# Side-chain replacements in a nanobody against a DNA gyrase inhibitory protein

The target, a DNA gyrase inhibitory protein from Gammaproteobacteria: MNYEIKQEEKRTVAGFHLVGPWEQTVKKGFEQLMMWVDSKNIVPKEWVAVYYDNPDETPAEKLRCDTVVTVPGYFTLPENSEGVILTEITGGQYAVAGSSCSR

The starting nanobody, numbered sequentially along the chain: QVQLQESGGGLVQAGGSLRLSCAASGRTYLIIYMGWFRQAPGKEREFVAAINWFSGSTNYADSVKGRFTISRDNAKNTVYLQMNSLKPEDTAVYYCAAEGGIVLGGRLVYWGQGTQVTVSS

All structures and effects on binding described here are a model's predictions, not measurements.

## 1. Binder positions 102, 109 and 110

The variant with I102->M, V109->Y and Y110->W was predicted to bind less tightly than the starting design. In CDR3, I102 had packed against target E8, V48 and I89, while V109 and Y110 lay along the target's N-terminal segment. The variant could not be placed reliably, so the loss could not be traced to any one replacement.

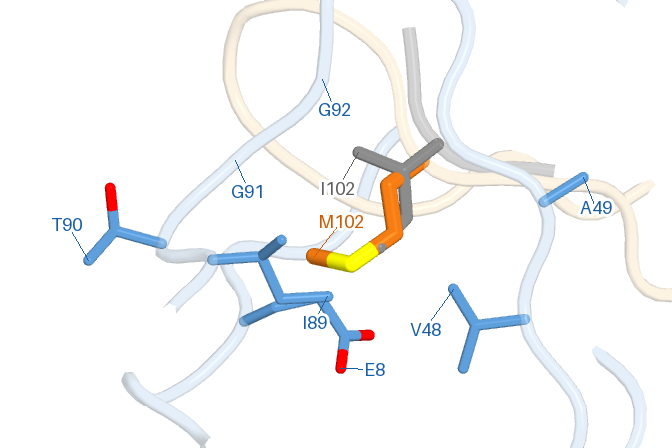
I102->M near target E8, V48 and I89, with the old side chain gray, the new one orange and target residues blue. These views use one predicted model apiece and draw its polar contacts as dashes; the text counts only contacts that most of the models share.

## 2. Binder positions 52, 102 and 105

N52->L, I102->L and G105->L were evaluated next, and the computed binding was weaker. Binder N52 had only grazed target W47, but I102 and G105 had made backbone hydrogen bonds to target strands. Leucine branches differently from isoleucine and is far bulkier than glycine, so it may have disturbed this pairing, though no dependable pose emerged.

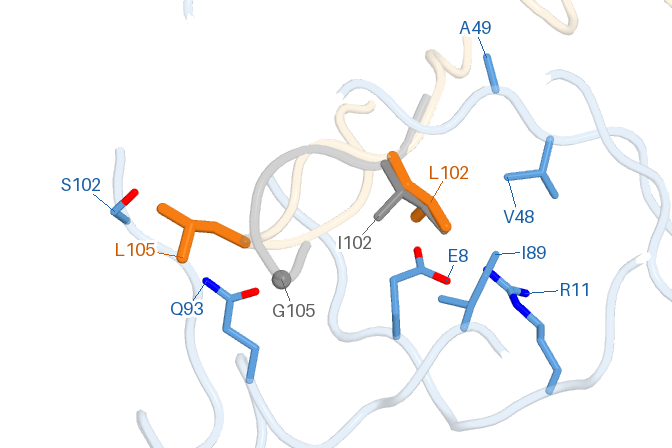
I102->L and G105->L near target E8, V48, I89 and Q93.

## 3. Binder positions 29, 30 and 103

Y29->F, L30->F and V103->I gave a much better predicted binder. In CDR1, F29 kept the tyrosine's packing against target W22 and E23, although a backbone hydrogen bond to target Y51 disappeared. Binder positions 30 and 103 had rested on Y51 alone, and their larger side chains now reached W22 as well.

Fuller nonpolar cover of these aromatic rings probably helped, but the binder also shifted, loosening its hold on the target's N-terminal segment. All three replacements were carried forward.

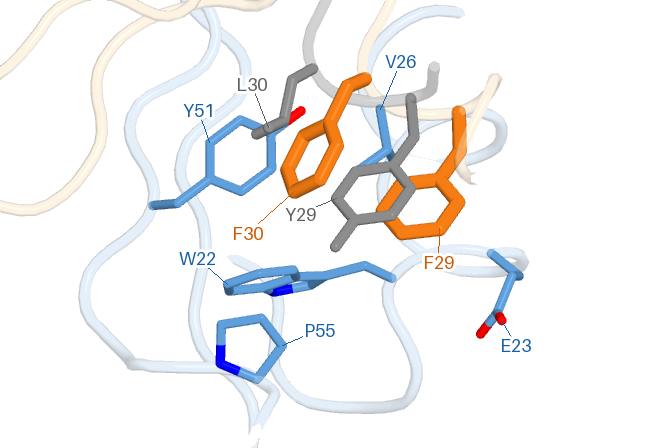
Y29->F and L30->F beside target W22, E23, V26 and Y51.

## 4. Binder positions 29, 32 and 110

The model suggested that F29->Y, I32->L and Y110->R greatly hindered recognition of the target. Binder Y29 regained the backbone bond to target Y51, and R110 reached target N2. However, L32 lost isoleucine's contact with target W47, and binder Y33 also stopped packing there as the pose moved. Poorer cover of this tryptophan may have outweighed the gains.

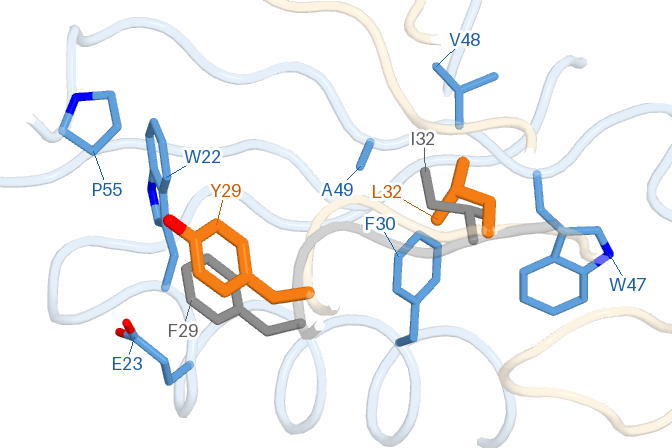
I32->L and F29->Y with target W22, E23, F30 and W47.

## 5. Binder positions 30, 100 and 110

Together, F30->W, G100->D and Y110->A were predicted to hurt binding severely. Binder F30 had sat against target W22 and Y51, while G100 and Y110 made only glancing contact. No reliable complex was obtained. Tryptophan may have been too large for the site, or aspartate may have brought an unpaired charge near Y51.

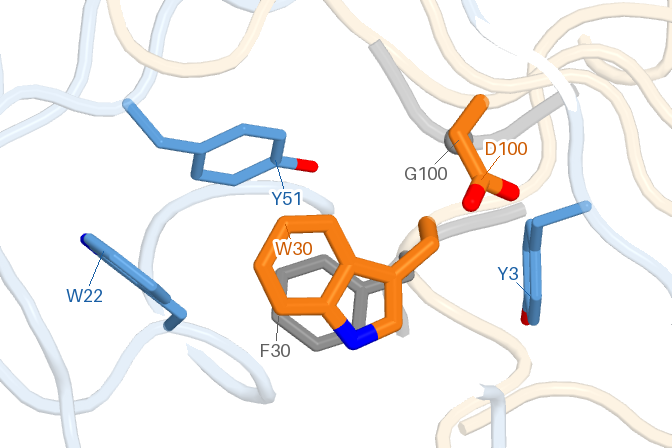
F30->W and G100->D near target W22 and Y51.

## 6. Binder positions 54, 105 and 109

The variant carrying F54->P, G105->R and V109->Y was expected to bind far less tightly than the best design so far. In CDR2, P54 still touched target F30, though proline offers less surface than phenylalanine. Binder R105 gained hydrogen bonds to the backbone of target G91 and A95. Binder Y109 stayed on target V96 but lost the backbone bond to A97, and binder I32 left target V48. These mixed changes did not readily explain so large a drop.

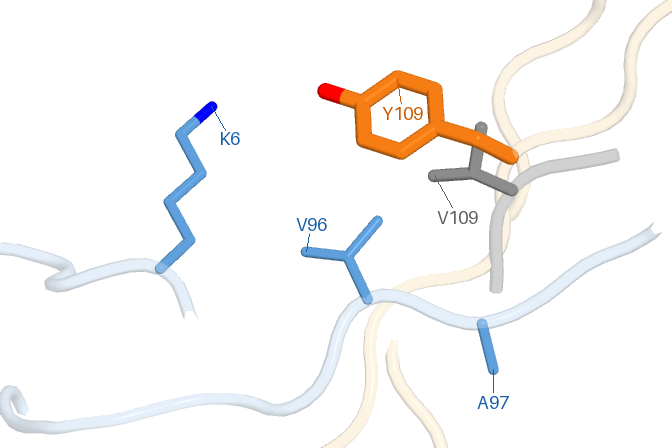
V109->Y near target K6, V96 and A97.

## 7. Binder positions 33, 102 and 108

With Y33->R, I102->V and L108->I, computed binding was much weaker, and the binding mode was uncertain. Binder Y33 had both packed on target W47 and hydrogen-bonded to its backbone, a combination that flexible, charged arginine might not reproduce. Valine also offered less bulk where I102 had met target V48, I89 and Y94. Binder L108 had scarcely engaged the target.

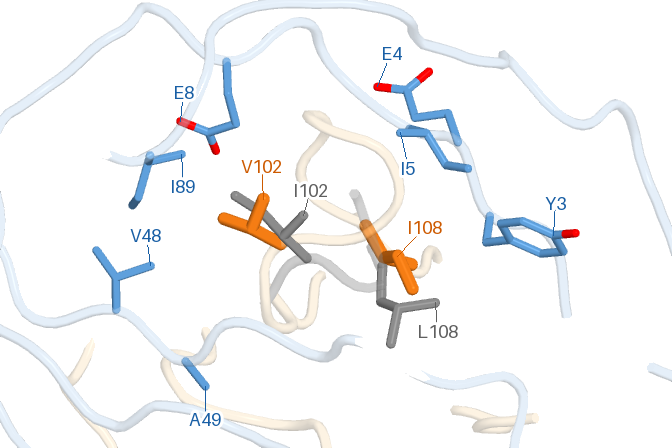
I102->V and L108->I with target I5, E8, V48 and I89.

## 8. Binder positions 32, 102 and 110

I32->W, I102->T and Y110->N yielded a far worse predicted binder, without a trustworthy pose. Binder I32 had nestled among target F30, W47, V48 and A49, where tryptophan might not fit. Threonine kept the branching of I102 but brought a hydroxyl to a largely nonpolar patch. Position 110 had little contact to lose.

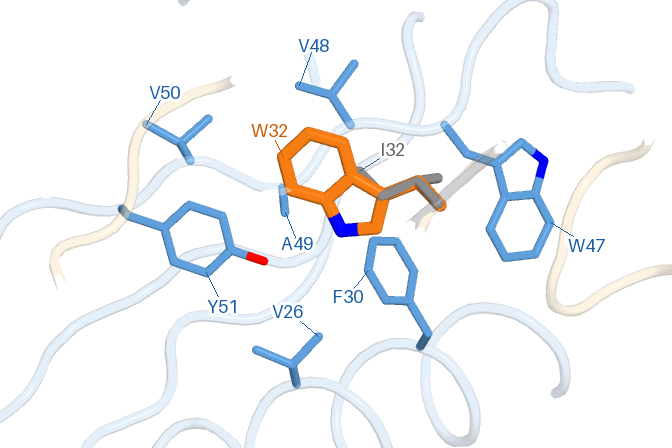
I32->W, with the variant laid onto the earlier design's pose, among target F30, W47, V48 and A49.

## 9. Binder positions 27, 30 and 54

According to the model, R27->F, F30->D and F54->R strongly hindered recognition. The first removed the charge that had paired with target D56. The others put charges where binder phenylalanines had covered target W22, Y51 and F30. Burying an unpaired charge is generally costly, but the complex was too uncertain to apportion the loss.

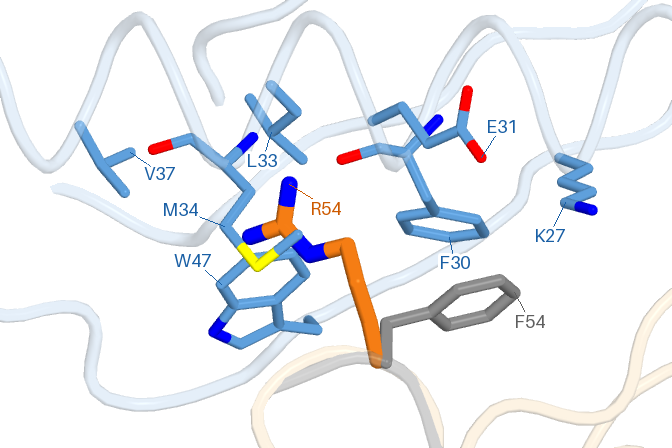
F54->R, with the variant laid onto the earlier design's pose, near target K27, F30 and M34.

## 10. Binder positions 103, 104 and 108

The combination of I103->V, L104->V and L108->V hurt predicted binding badly and left no credible pose. Binder I103 had spanned target W22 and Y51, whereas valine there had earlier reached only Y51. The two leucines had made little contact, so their replacement may have mattered through the shape of CDR3.

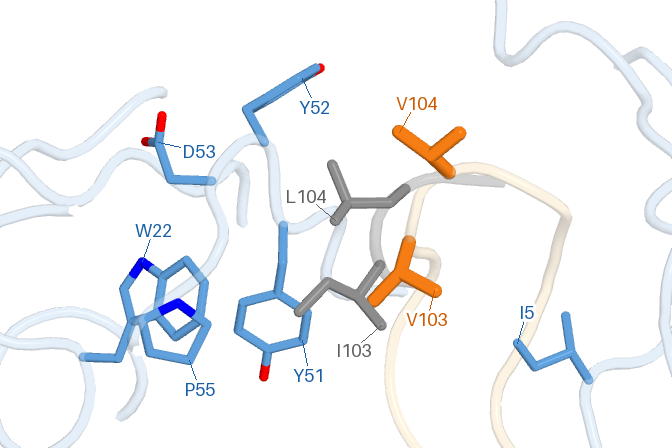
I103->V and L104->V near target W22, Y51 and Y52.

## 11. Binder positions 55, 99 and 106

The variant with S55->V, E99->Y and G106->K was expected to bind much more tightly than the best design so far. In CDR2, V55 kept serine's contact with target W47 and added M34, a suitably nonpolar neighbor. Replacing binder E99 removed a negative charge near target E46, presumably easing repulsion, although neither Y99 nor K106 touched the target consistently.

As the pose adjusted, binder F29 gained target V26 and the backbone bond to Y51, while I102 left target I89 and Y94. No replacement could be credited alone, and all three were carried forward.

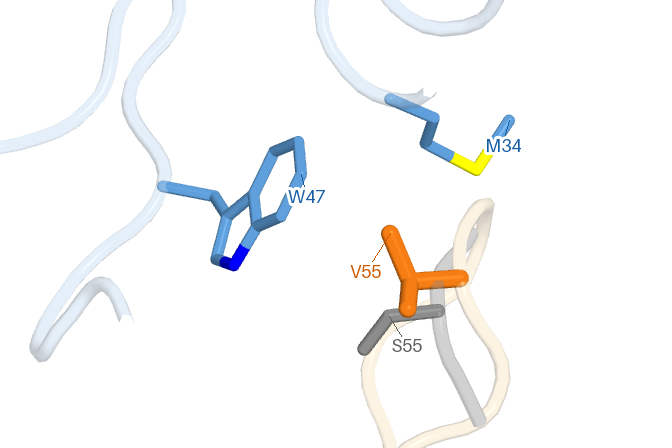
S55->V beside target M34 and W47.

## 12. Binder positions 27, 29 and 33

R27->S, F29->L and Y33->L were evaluated together, and the modelled binding was far weaker. Serine could not preserve the salt bridge to target D56. The leucines replaced rings that had lain against target W22 and W47, and L33 lacked tyrosine's hydroxyl. Any of these CDR1 changes might have contributed, since no pose could be assigned with confidence.

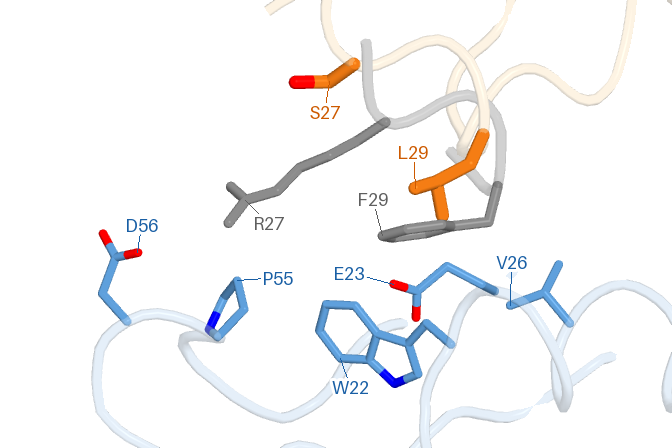
F29->L and R27->S near target W22, E23, V26 and D56.

## 13. Binder positions 33, 55 and 104

Y33->W, V55->T and L104->P made a much poorer predicted binder, whose position on the target was unresolved. The first two altered the size or polarity of side chains against target W47. Binder L104 had packed on target Y52 and D53 and formed a backbone hydrogen bond with Y51. Proline lacks an amide hydrogen and restricts the backbone, so it may have broken that pairing.

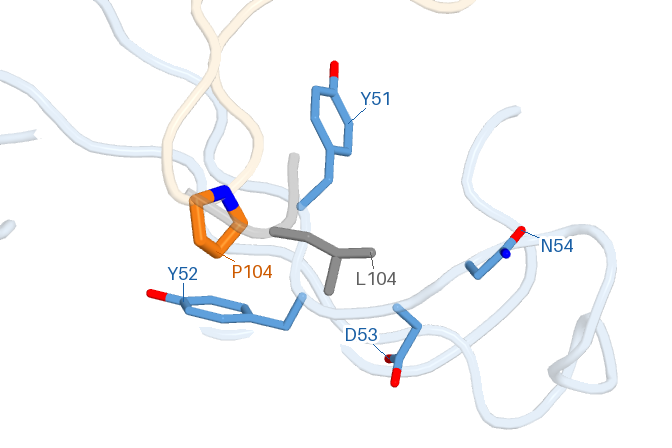
L104->P beside target Y51, Y52 and D53.

## 14. Binder positions 55, 100 and 105

The model indicated that V55->Y, G100->Y and G105->T sharply impaired recognition. Binder Y55 still met target M34 and W47, but Y100 lost glycine's backbone bond to target A49, and T105 found no lasting partner. The binder shifted, breaking the salt bridge from its R27 to target D56. A bulky side chain at 100 may have prevented close approach to the strand.

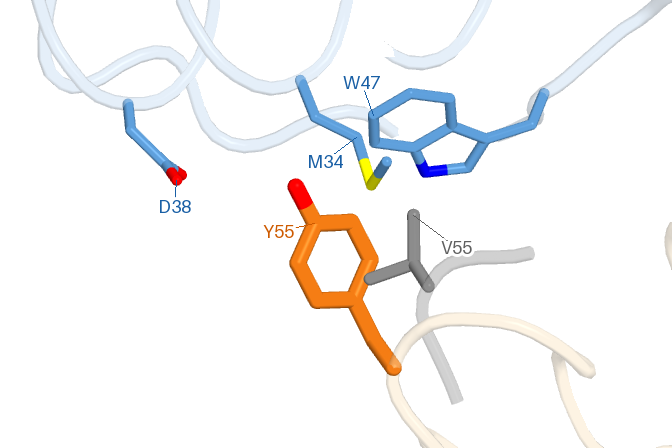
V55->Y near target M34, D38 and W47.

## 15. Binder positions 27, 33 and 105

Introducing R27->Y, Y33->L and G105->E was predicted to hurt binding greatly. Binder Y27 lost contact with target P55 and D56, L33 left target W47 for Y94, and E105 made no stable contact. Backbone bonds from binder F29 and G100 also vanished as the pose moved, suggesting that R27 and Y33 might have helped hold it in register.

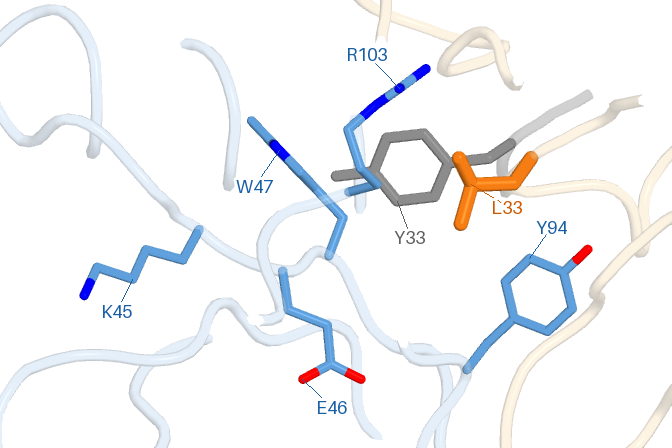
Y33->L with target E46, W47 and Y94.

## 16. Binder positions 29, 30 and 107

The variant bearing F29->P, F30->Y and R107->Y was expected to bind far less tightly. Binder P29 and Y30 retained most of their contacts, although P29 no longer reached target V26 in the shifted pose. In CDR3, R107 had formed salt bridges with target E8 and E46, despite lying near target R11. Neutral tyrosine only brushed this region, making lost charge pairing a plausible contributor.

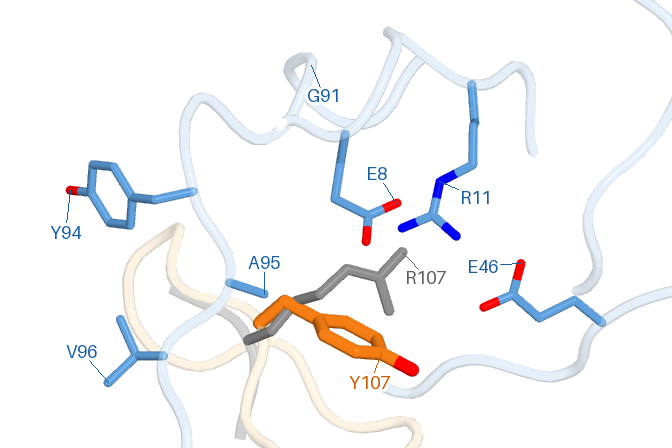
R107->Y near target E8, R11, E46 and Y94.

## 17. Binder positions 32, 55 and 102

For I32->L, V55->P and I102->L, computed binding was much weaker. Binder L32 exchanged target W47 and A49 for V48, and P55 lost target M34. Binder L102 kept its backbone bonds but moved from target V48 to V50 and G92. As in variant 4, leucine at 32 coincided with a shift that took binder Y33 off the W47 side chain, suggesting that shape mattered as well as hydrophobicity.

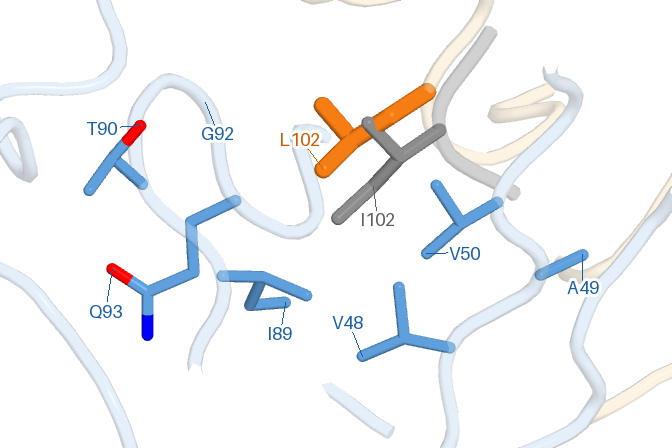
I102->L among target V48, A49, V50 and G92.

## 18. Binder positions 29, 32 and 55

F29->Y, I32->F and V55->P produced a far worse predicted binder with no reliable pose. Tyrosine at binder position 29 had been accommodated in earlier complexes. Crowding by F32 among target F30, W47 and A49, or a proline-induced change in CDR2, therefore seemed more likely, but neither was isolated.

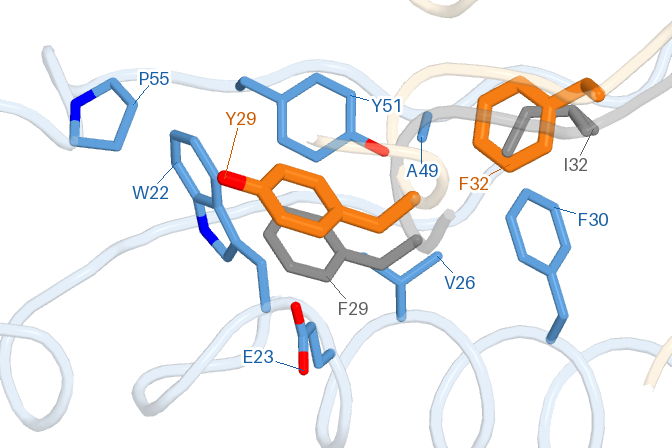
F29->Y and I32->F near target W22, V26, F30 and A49.

## What the predictions favor

Variant 11 was the best overall, with a confidently modelled interface and far better predicted binding than the start. It combined Y29->F, L30->F, S55->V, E99->Y, V103->I and G106->K.

Final sequence: QVQLQESGGGLVQAGGSLRLSCAASGRTFFIIYMGWFRQAPGKEREFVAAINWFVGSTNYADSVKGRFTISRDNAKNTVYLQMNSLKPEDTAVYYCAAYGGIILGKRLVYWGQGTQVTVSS

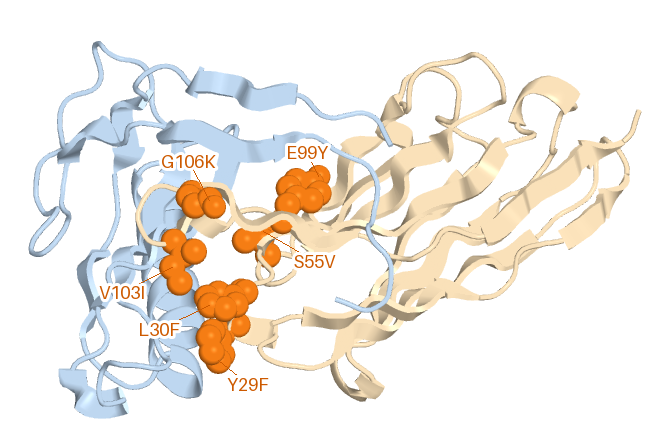
The final complex, with the target pale blue, the binder pale orange and side chains that differ from the start as orange spheres.

Because replacements always came in groups, preferences at individual positions remain inferences. The predictions favored nonpolar cover of two aromatic regions of the target. Around target W22 and Y51, this came from phenylalanines at binder positions 29 and 30 and isoleucine at 103. Around target F30, M34 and W47, it came from isoleucine at 32, phenylalanine at 54, valine at 55 and a hydrogen-bonding tyrosine at 33.

They also favored backbone pairing of binder G100, I102 and L104 with target A49 and Y51, and arginines at binder positions 27 and 107 facing target D56 and E8/E46, respectively. A neutral residue at binder position 99 avoided a like charge near target E46.

The changes to avoid, on this evidence, were adding charges to the aromatic regions, removing either arginine, introducing proline at the interface and giving binder G100 or G105 a side chain. Every variant that replaced binder Y33, I32 or I102 was also predicted to bind worse, even when isoleucine gave way to its isomer leucine.